# Reading a minibinder's interface with the chaperone Tir

The target, the molecular chaperone Tir from an unclassified Verrucomicrobiota bacterium (possibly a single domain): MITDAVQQFCQQYGLSGVSMEEGASLNLIIDSIGTLQLDHKAPHFLIGLSKKVENPYLLNARKILARAHFKEPRIKPLHAQLHDDILGFYFIFEEQEIDPSVLSNALDSLTELMSQVFESL

The starting 63-residue minibinder: MIKIETIEVTVPDPDDGGKLKKVTAVVALDEDTGEFNALFIDGYLTPSLFIEAVAGVREYLKQ

Predicted complex (target, then binder):
């Protein structure tokens, strides 16, 4: 169940009392990591991490994609969006793939990628 | 090695009554397999339109 998986996942990261209904969107601010975005758009589920970049003009598609591209992808193809000064990274799952472990692994990957991009600036 | 390509797709926007929207995506492909491994959007897409854009790019690459 998506609702139970999201609840268990959020508890892992110290986010108690989180409830997500079908079709809902959640944006959760995680200290020092960024804004976690969860969107249940049946039959898909989107999980993403976004963060403000002070100098967005130092980023371009090639730099972002070079870091987002995994030689041996371990989860799913990863997608990126740069809107004004907000850089976001996202995974798109089929809703039946979602469990707490999948969400945790996705967030870990997004966090590491975001950190790598910020360190390169 | 990655191959970077710019792809334009036209997809329906679920958040705007299914209106067709042109989305330009920059895509990273594995040169050895030709597989789609990463996609970049310069701009904002709602979650629904973003999902449609990814699907549209995947369909484009099958051709």
């Amino acid at each position: 169940m998506i609702t139970d998986a999201v609840q268990q996942f959020c508890q892992q990261y110290g986010l108690s009392g989180v409830s997500m209904e079908e079709g809902a969107s959640l944006n959760l601010i995680i200290d020092s990591i960024g804004t976690l975005q969860l969107d249940h758009k049946a039959p898909h589920f989107l999980i993403g991490l976004s963060k403000k970049v002070e100098n967005p003009y130092l980023l371009n598609a090639r730099k972002i994609l070079a870091r987002a591209h995994f030689k041996e992808p371990r989860i799913k193809p990863l997608h990126a969006q740069l809107h004004d000064d907000i850089l976001g990274f996202y995974f798109i799952f089929e809703e039946q793939e979602i469990d707490p472990s999948v969400l945790s692994n996705a967030l870990d990957s997004l966090t590491e990628l975001m950190s790598q991009v910020f360190e390169s600036l | 090695m990655i191959k970077i390509e710019t792809i334009e797709v036209t997809v329906p926007d679920p958040d705007d009554g299914g209106k067709l929207k042109k989305v330009t995506a920059v895509v990273a492909l594995d040169e050895d397999t030709g597989e789609f491994n990463a996609l970049f959007i310069d701009g904002y897409l709602t979650p629904s339109l973003f999902i449609e854009a990814v699907a549209g790019v995947r369909e484009y690459l099958k051709q």

In the starting model, the binder's third strand paired with the target's backbone along L78, A80 and L82. On one side, the binder's sheet covered a target helix bearing A61, I64 and L65. On the other, the binder's helix lay across the target's sheet, near H79, Y90 and I92.

All structures and binding changes here were computed by a model, not measured. Each trial made substitutions in the parent, the best binder up to that point.

## The pairing strand and its neighbors

Trial 1. With D42I in place, the binder was predicted to underperform the parent. This loop position only grazed the target's L82, as either aspartate or isoleucine. The added hydrophobic surface thus found little to bury, and the binder's V26 and A38 lost their packing on the target's A61 and A68.

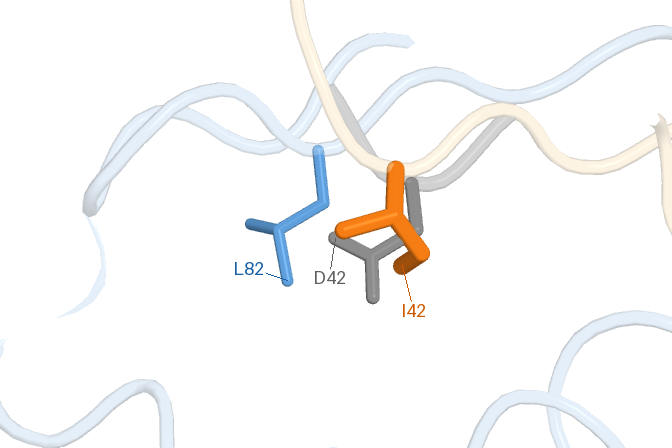
D42I beside the target's L82, with the old side chain gray, the new one orange and target residues blue, as in all close-ups. Dashes in these pictures mark polar contacts in a single prediction; some don't hold up in repeat predictions, and the text doesn't count them.

Trial 2. Swapping in I2N and R58F left a weaker predicted binder. Phenylalanine 58, in the helix, gained packing on the target's P77, but asparagine 2, in the first strand, gave up isoleucine's hold on the target's H69. Lost contact around H69 may have outweighed the gain.

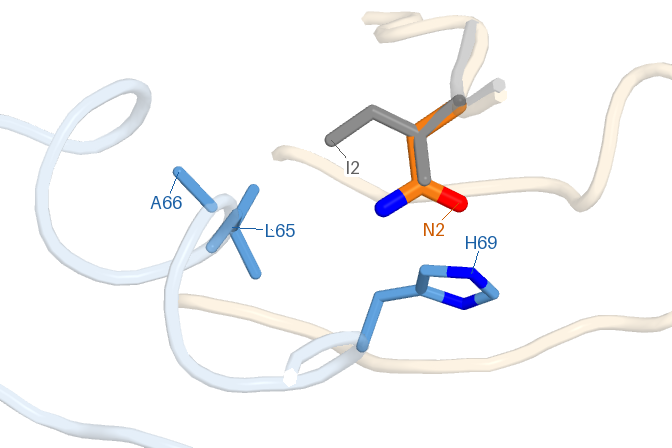
I2N with the target's L65, A66 and H69.

Trial 3. The computed effect of L39E and G43A was about neutral, so the parent stayed. Residue 39 left its backbone bonds with the target's L78 and A80 and turned toward the target's helix, while loop residue 43 lost its bond to the target's L82. The strand seemed able to settle in more than one way.

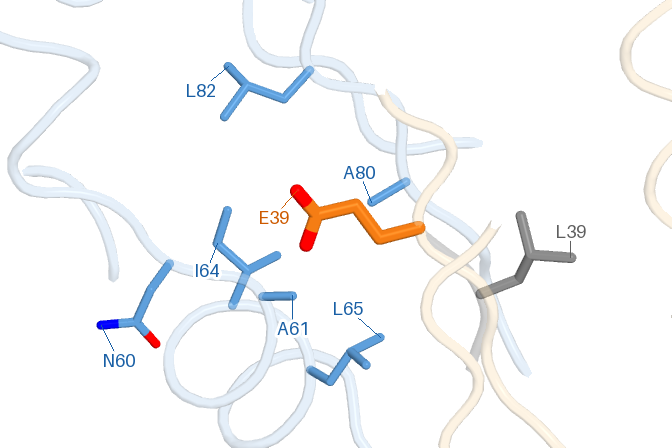
L39E, with the old binder laid onto the new pose, near the target's A61, I64, L65 and A80.

Trial 4. Carrying F40H and R58V, the binder was predicted to be far weaker than the parent. The binder's F40 had filled a hydrophobic patch formed by the target's A61, I64, L65, A80 and L82. Histidine stayed there but lost L82, and burying its polar ring was plausibly costly. Valine 58 lost only a marginal contact.

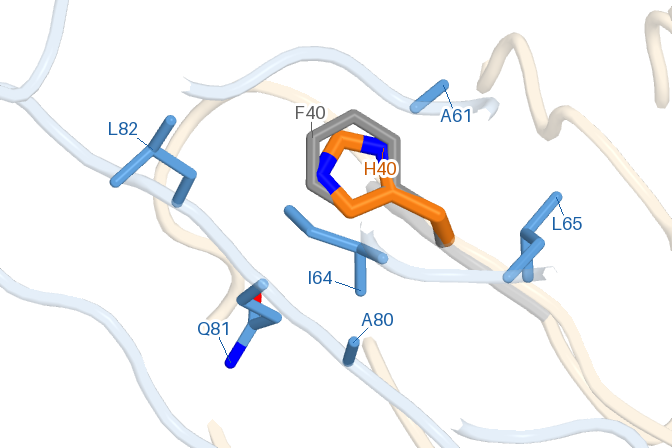
F40H among the target's A61, I64, L65, A80 and L82.

Trial 5. F40Y was classed as enhancing predicted affinity, and this design became the parent. Tyrosine left the hydrophobic patch, packed on the target's H79 and made backbone bonds with its A80 and L82. The binder's A38 also paired with A80, and its L39 now faced the target's helix. Neighboring side chains point to opposite faces of a strand, so this suggests a shift in register that spared the hydroxyl an oily environment.

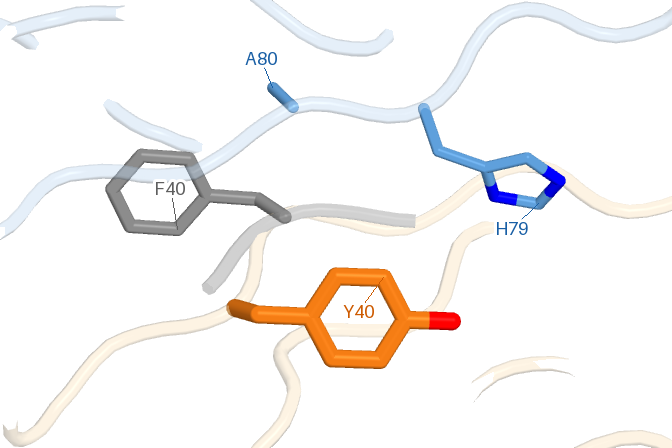
F40Y, with the old binder laid onto the new pose, beside the target's H79 and A80.

Trial 6. With N37L in place, the binder fell behind the parent in predicted binding. Asparagine's side chain, on the pairing strand, had hydrogen-bonded to the target's backbone at L65 and L78. Leucine cannot do that and packed on the target's H69 instead. Strand pairing reverted toward the starting arrangement, suggesting that asparagine helped hold the new one.

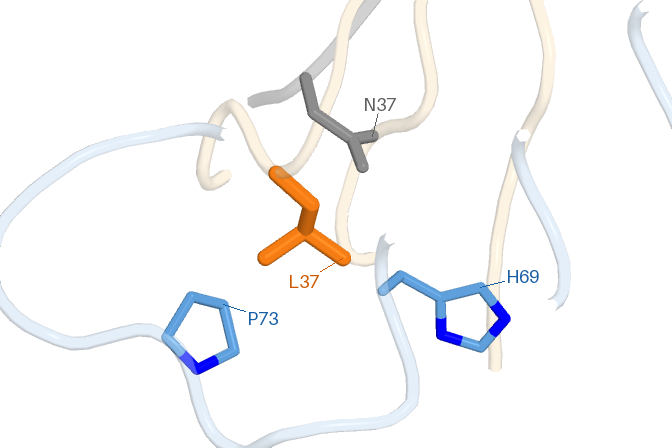
N37L, with the old binder laid onto the new pose, near the target's H69 and P73.

## The binder's sheet against the target's helix

Trial 7. Introducing I4E and D16N weakened predicted binding. In the first strand, glutamate 4 replaced packing on the target's R62 with a salt bridge, while loop residue 16 made no lasting contact in either form. Exposed salt bridges often barely repay the cost of displacing water, which may explain why this one was not enough.

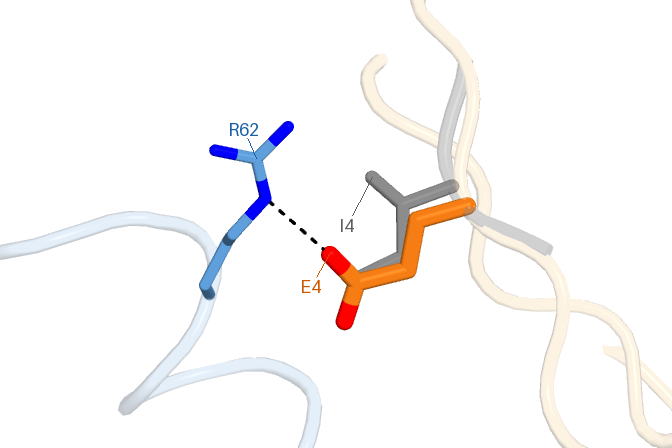
I4E beside the target's R62.

Trial 8. The modelled effect of A28N and L39S was strongly detrimental. Asparagine 28, in the second strand, still met the target's L65, placing a polar amide against a hydrocarbon. Serine 39 kept the target's A61 and L65 but lost its A80 and Q81. The pair did not reveal which substitution cost more.

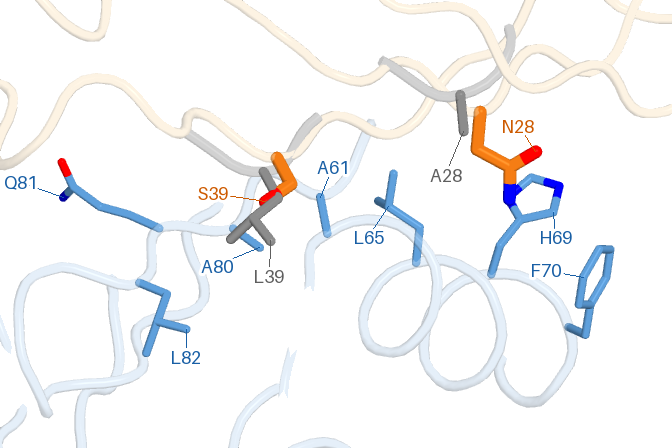
L39S and A28N near the target's A61, L65, H69, A80 and Q81.

Trial 9. Carrying E35T and N37T, the binder was expected to bind less well than the parent. Threonine 35, on the pairing strand, had no lasting contact. Threonine 37 hydrogen-bonded to the target's H69, but asparagine's side-chain bonds disappeared, as did the pairing of the binder's A38 with the target's A80. Polarity alone apparently could not replace asparagine's reach.

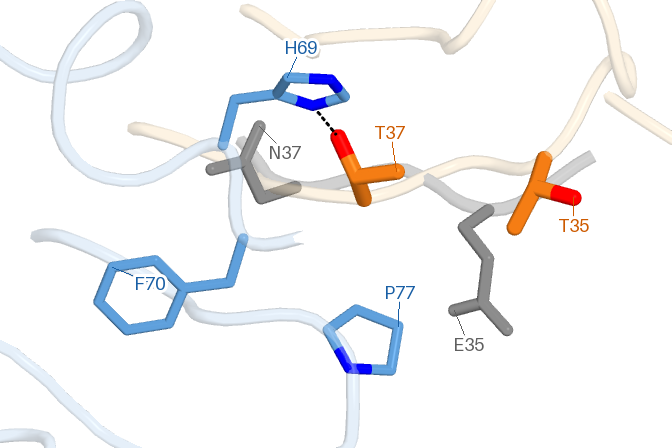
N37T and E35T, with the old binder laid onto the new pose, near the target's H69, F70 and P77.

Trial 10. N37G with Y44F was classed as sharply reducing predicted affinity. Phenylalanine 44, in the loop before the helix, kept its packing on the target's H83 and added a backbone hydrogen bond there. Glycine 37 lost asparagine's bonds and probably loosened the strand, making it the likelier cause.

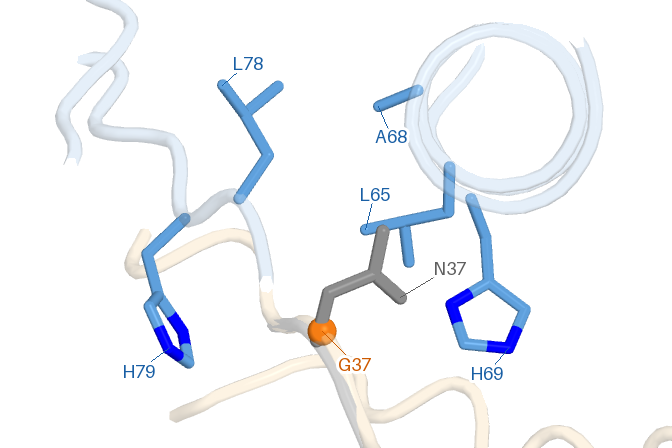
N37G near the target's L65, A68, H69, L78 and H79.

## The binder's helix and the loop before it

Trial 11. With L39W and F50Y in place, the binder was predicted to underperform the parent badly. Tryptophan 39 reached further into the hydrophobic patch, to the target's L59, I64, L82 and L87. In the helix, tyrosine 50 bonded to the target's H79 backbone but lost its A80, Q81 and I92. Both side chains grew, perhaps straining the fit despite the new contacts.

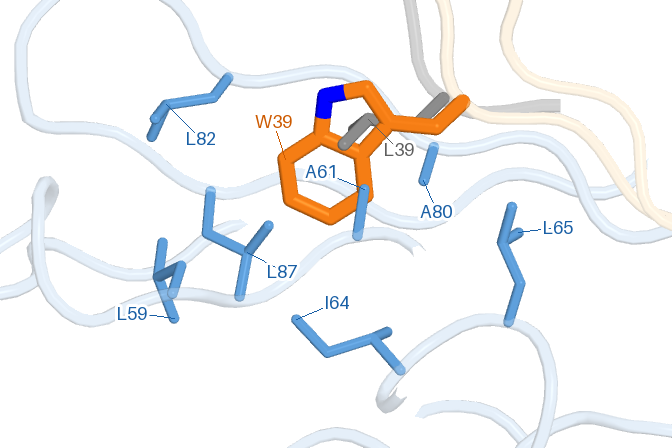
L39W among the target's L59, A61, I64, L65, A80, L82 and L87.

Trial 12. Swapping in E35A and V54F gave a much weaker predicted binder. Residue 35 stayed marginal. Phenylalanine 54 kept valine's contacts with the target's H79 and I92 and added its P77, but the binder's F50 lost the target's A80. The larger ring may have disturbed how the helix sat.

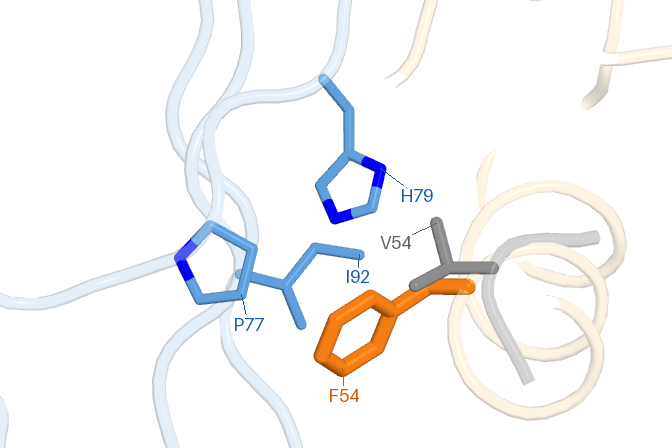
V54F against the target's P77, H79 and I92.

Trial 13. The effect of I41F on computed binding was neutral, and it was not kept. Both side chains at this loop position merely brushed the target's L82, so the ring had little to contribute.

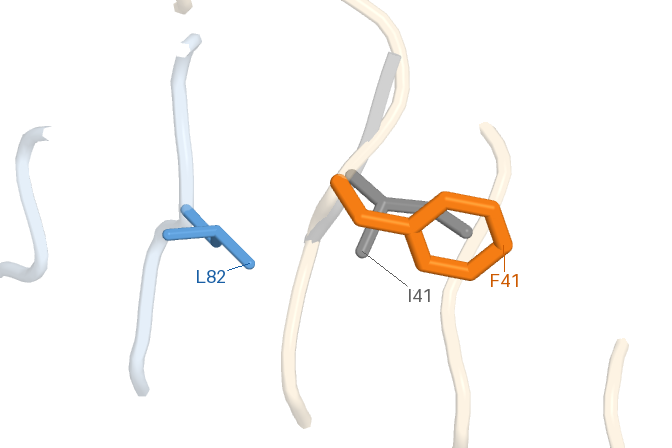
I41F beside the target's L82.

Trial 14. Carrying S48D and F50M, the binder was predicted to bind more strongly, and it became the parent. On the helix, aspartate 48 turned a faint contact with the target's K41 into a salt bridge. Flexible methionine 50 kept the target's Q81, Y90 and I92 while releasing its H79 and A80, and the binder's Y40 gained a hydrogen bond to H79. Either the charge pairing or the slimmer side chain could have helped.

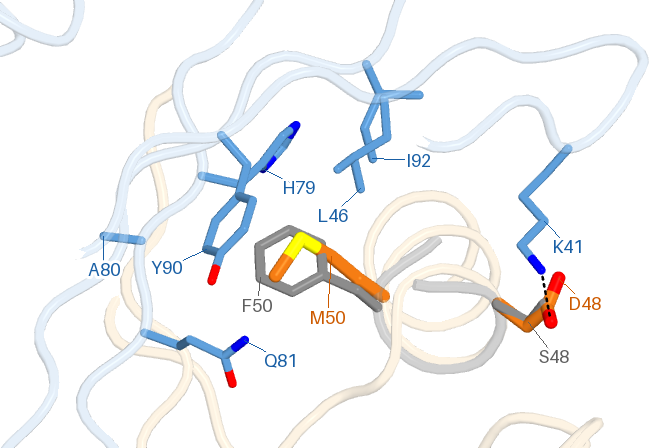
F50M and S48D near the target's K41, H79, Q81, Y90 and I92.

Trial 15. Y44H with M50Y was classed as greatly reducing predicted affinity. The binder's Y44 had rested on the target's Q81 and H83, and its M50 on the target's Q81, Y90 and I92. The variant could not be placed reliably, so no new contacts explain the result. Tyrosine 50 had, however, appeared in an earlier poor pair.

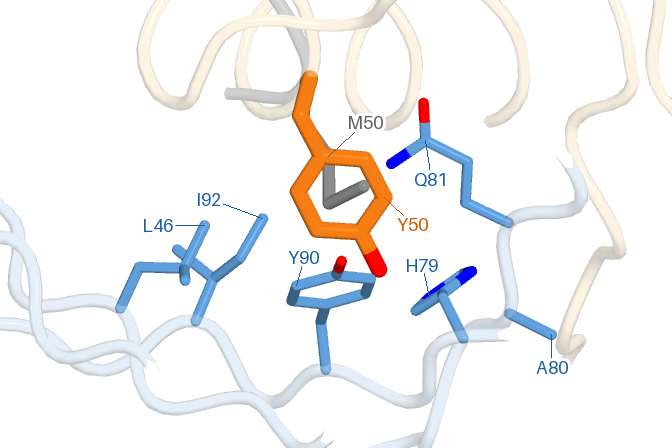
M50Y near the target's H79, Q81, Y90 and I92.

## Along the paired strands

Trial 16. With D30N and F36T in place, the binder trailed the parent in predicted binding. Asparagine 30, in the second strand, loosened contact with the target's H69. Threonine 36 lost phenylalanine's packing on the target's P77 and H79, and the binder's Y40 also lost H79. The two aromatic residues may have supported each other around that histidine.

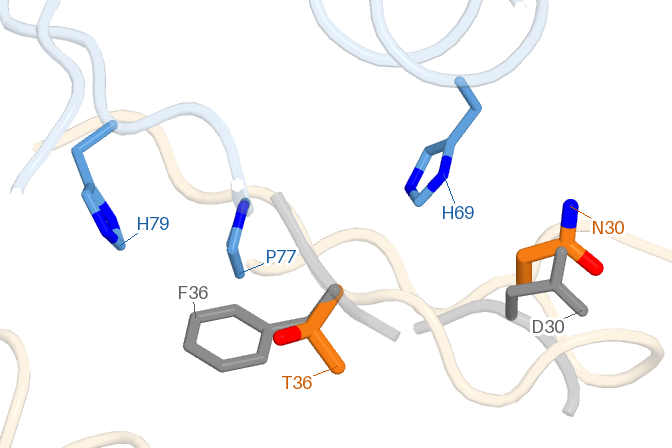
F36T and D30N near the target's H69, P77 and H79.

Trial 17. Substituting D30S and Y40N left a far weaker predicted binder. Serine 30 still packed on the target's H69. Asparagine 40 maintained backbone pairing but lost both the packing and the hydrogen bond with the target's H79, suggesting that tyrosine's side chain mattered beyond holding the strand in place.

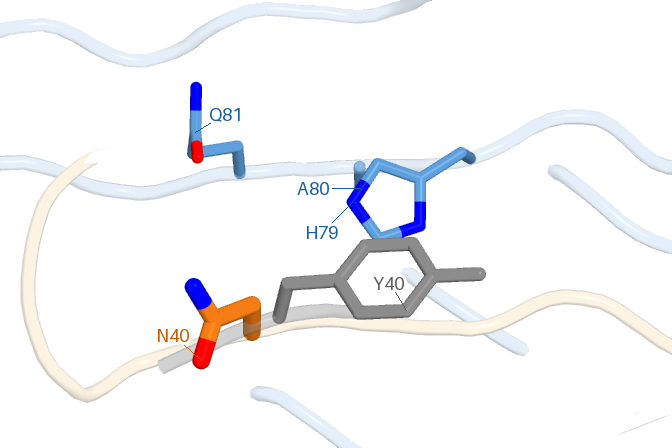
Y40N beside the target's H79, A80 and Q81.

Trial 18. The predicted effect of L39S and Y44F was favorable, making this design the parent. Serine 39 kept the target's A61 and L65, and phenylalanine 44 kept its Q81 and H83. Further away, the binder's D30 and E35 gained the target's F70, and its N37 bonded to the target's A68 backbone, so a small repositioning may explain the gain. Both substitutions had appeared in much poorer designs, with different partners and an earlier parent: a losing pair need not condemn both members.

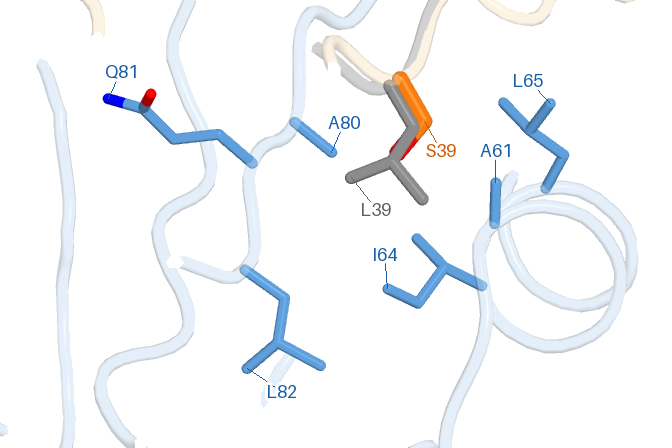
L39S near the target's A61, I64, L65, A80 and Q81.

Trial 19. Carrying S39A and Y40F, the binder was predicted to be far weaker than the parent. Each substitution removed a hydroxyl. Alanine 39 lost the target's A61, phenylalanine 40 lost its H79, and the binder's D30 and E35 slipped off the target's F70. This agreed with tyrosine's advantage in trial 5, though alanine may have shared the cost.

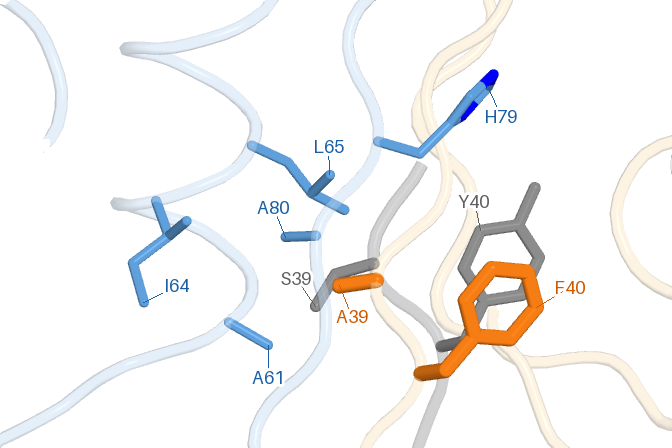
Y40F and S39A near the target's A61, L65, H79 and A80.

## The whole interface

The best design came from trial 18 and carried L39S, F40Y, Y44F, S48D and F50M: MIKIETIEVTVPDPDDGGKLKKVTAVVALDEDTGEFNASYIDGFLTPDLMIEAVAGVREYLKQ

It was predicted to bind far better than the starting design, with a confidently modelled interface.

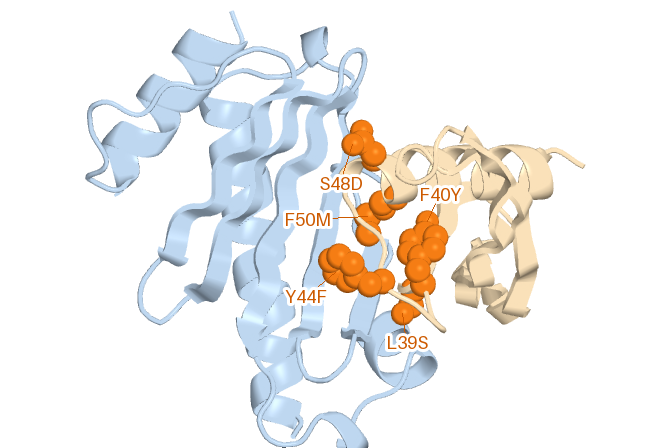
The final complex, with the target pale blue, the binder pale orange and side chains that differ from the start as orange spheres.

The predictions favor a binder strand paired with the target's L78 and A80. Tyrosine at binder position 40, the only gain isolated in a single substitution, offers the target's H79 both a ring and a hydroxyl. Asparagine at 37 bonds to the target's backbone, and phenylalanine at 36 covers the target's P77 and H79. Small residues at 28 and 39 face the target's L65.

In the binder's helix, the predictions favor aspartate at 48 opposite the target's K41, together with methionine at 50. Modest hydrophobic side chains at 51 and 54 cover the target's I92, and phenylalanine at loop position 44 rests on its Q81 and H83.

They argue against replacing the binder's N37 or Y40, and against adding hydrophobic bulk at 41 or 42, which hardly reach the target. With less certainty, since these came in pairs, they also disfavor asparagine at 28, tryptophan at 39, tyrosine at 50 and phenylalanine at 54.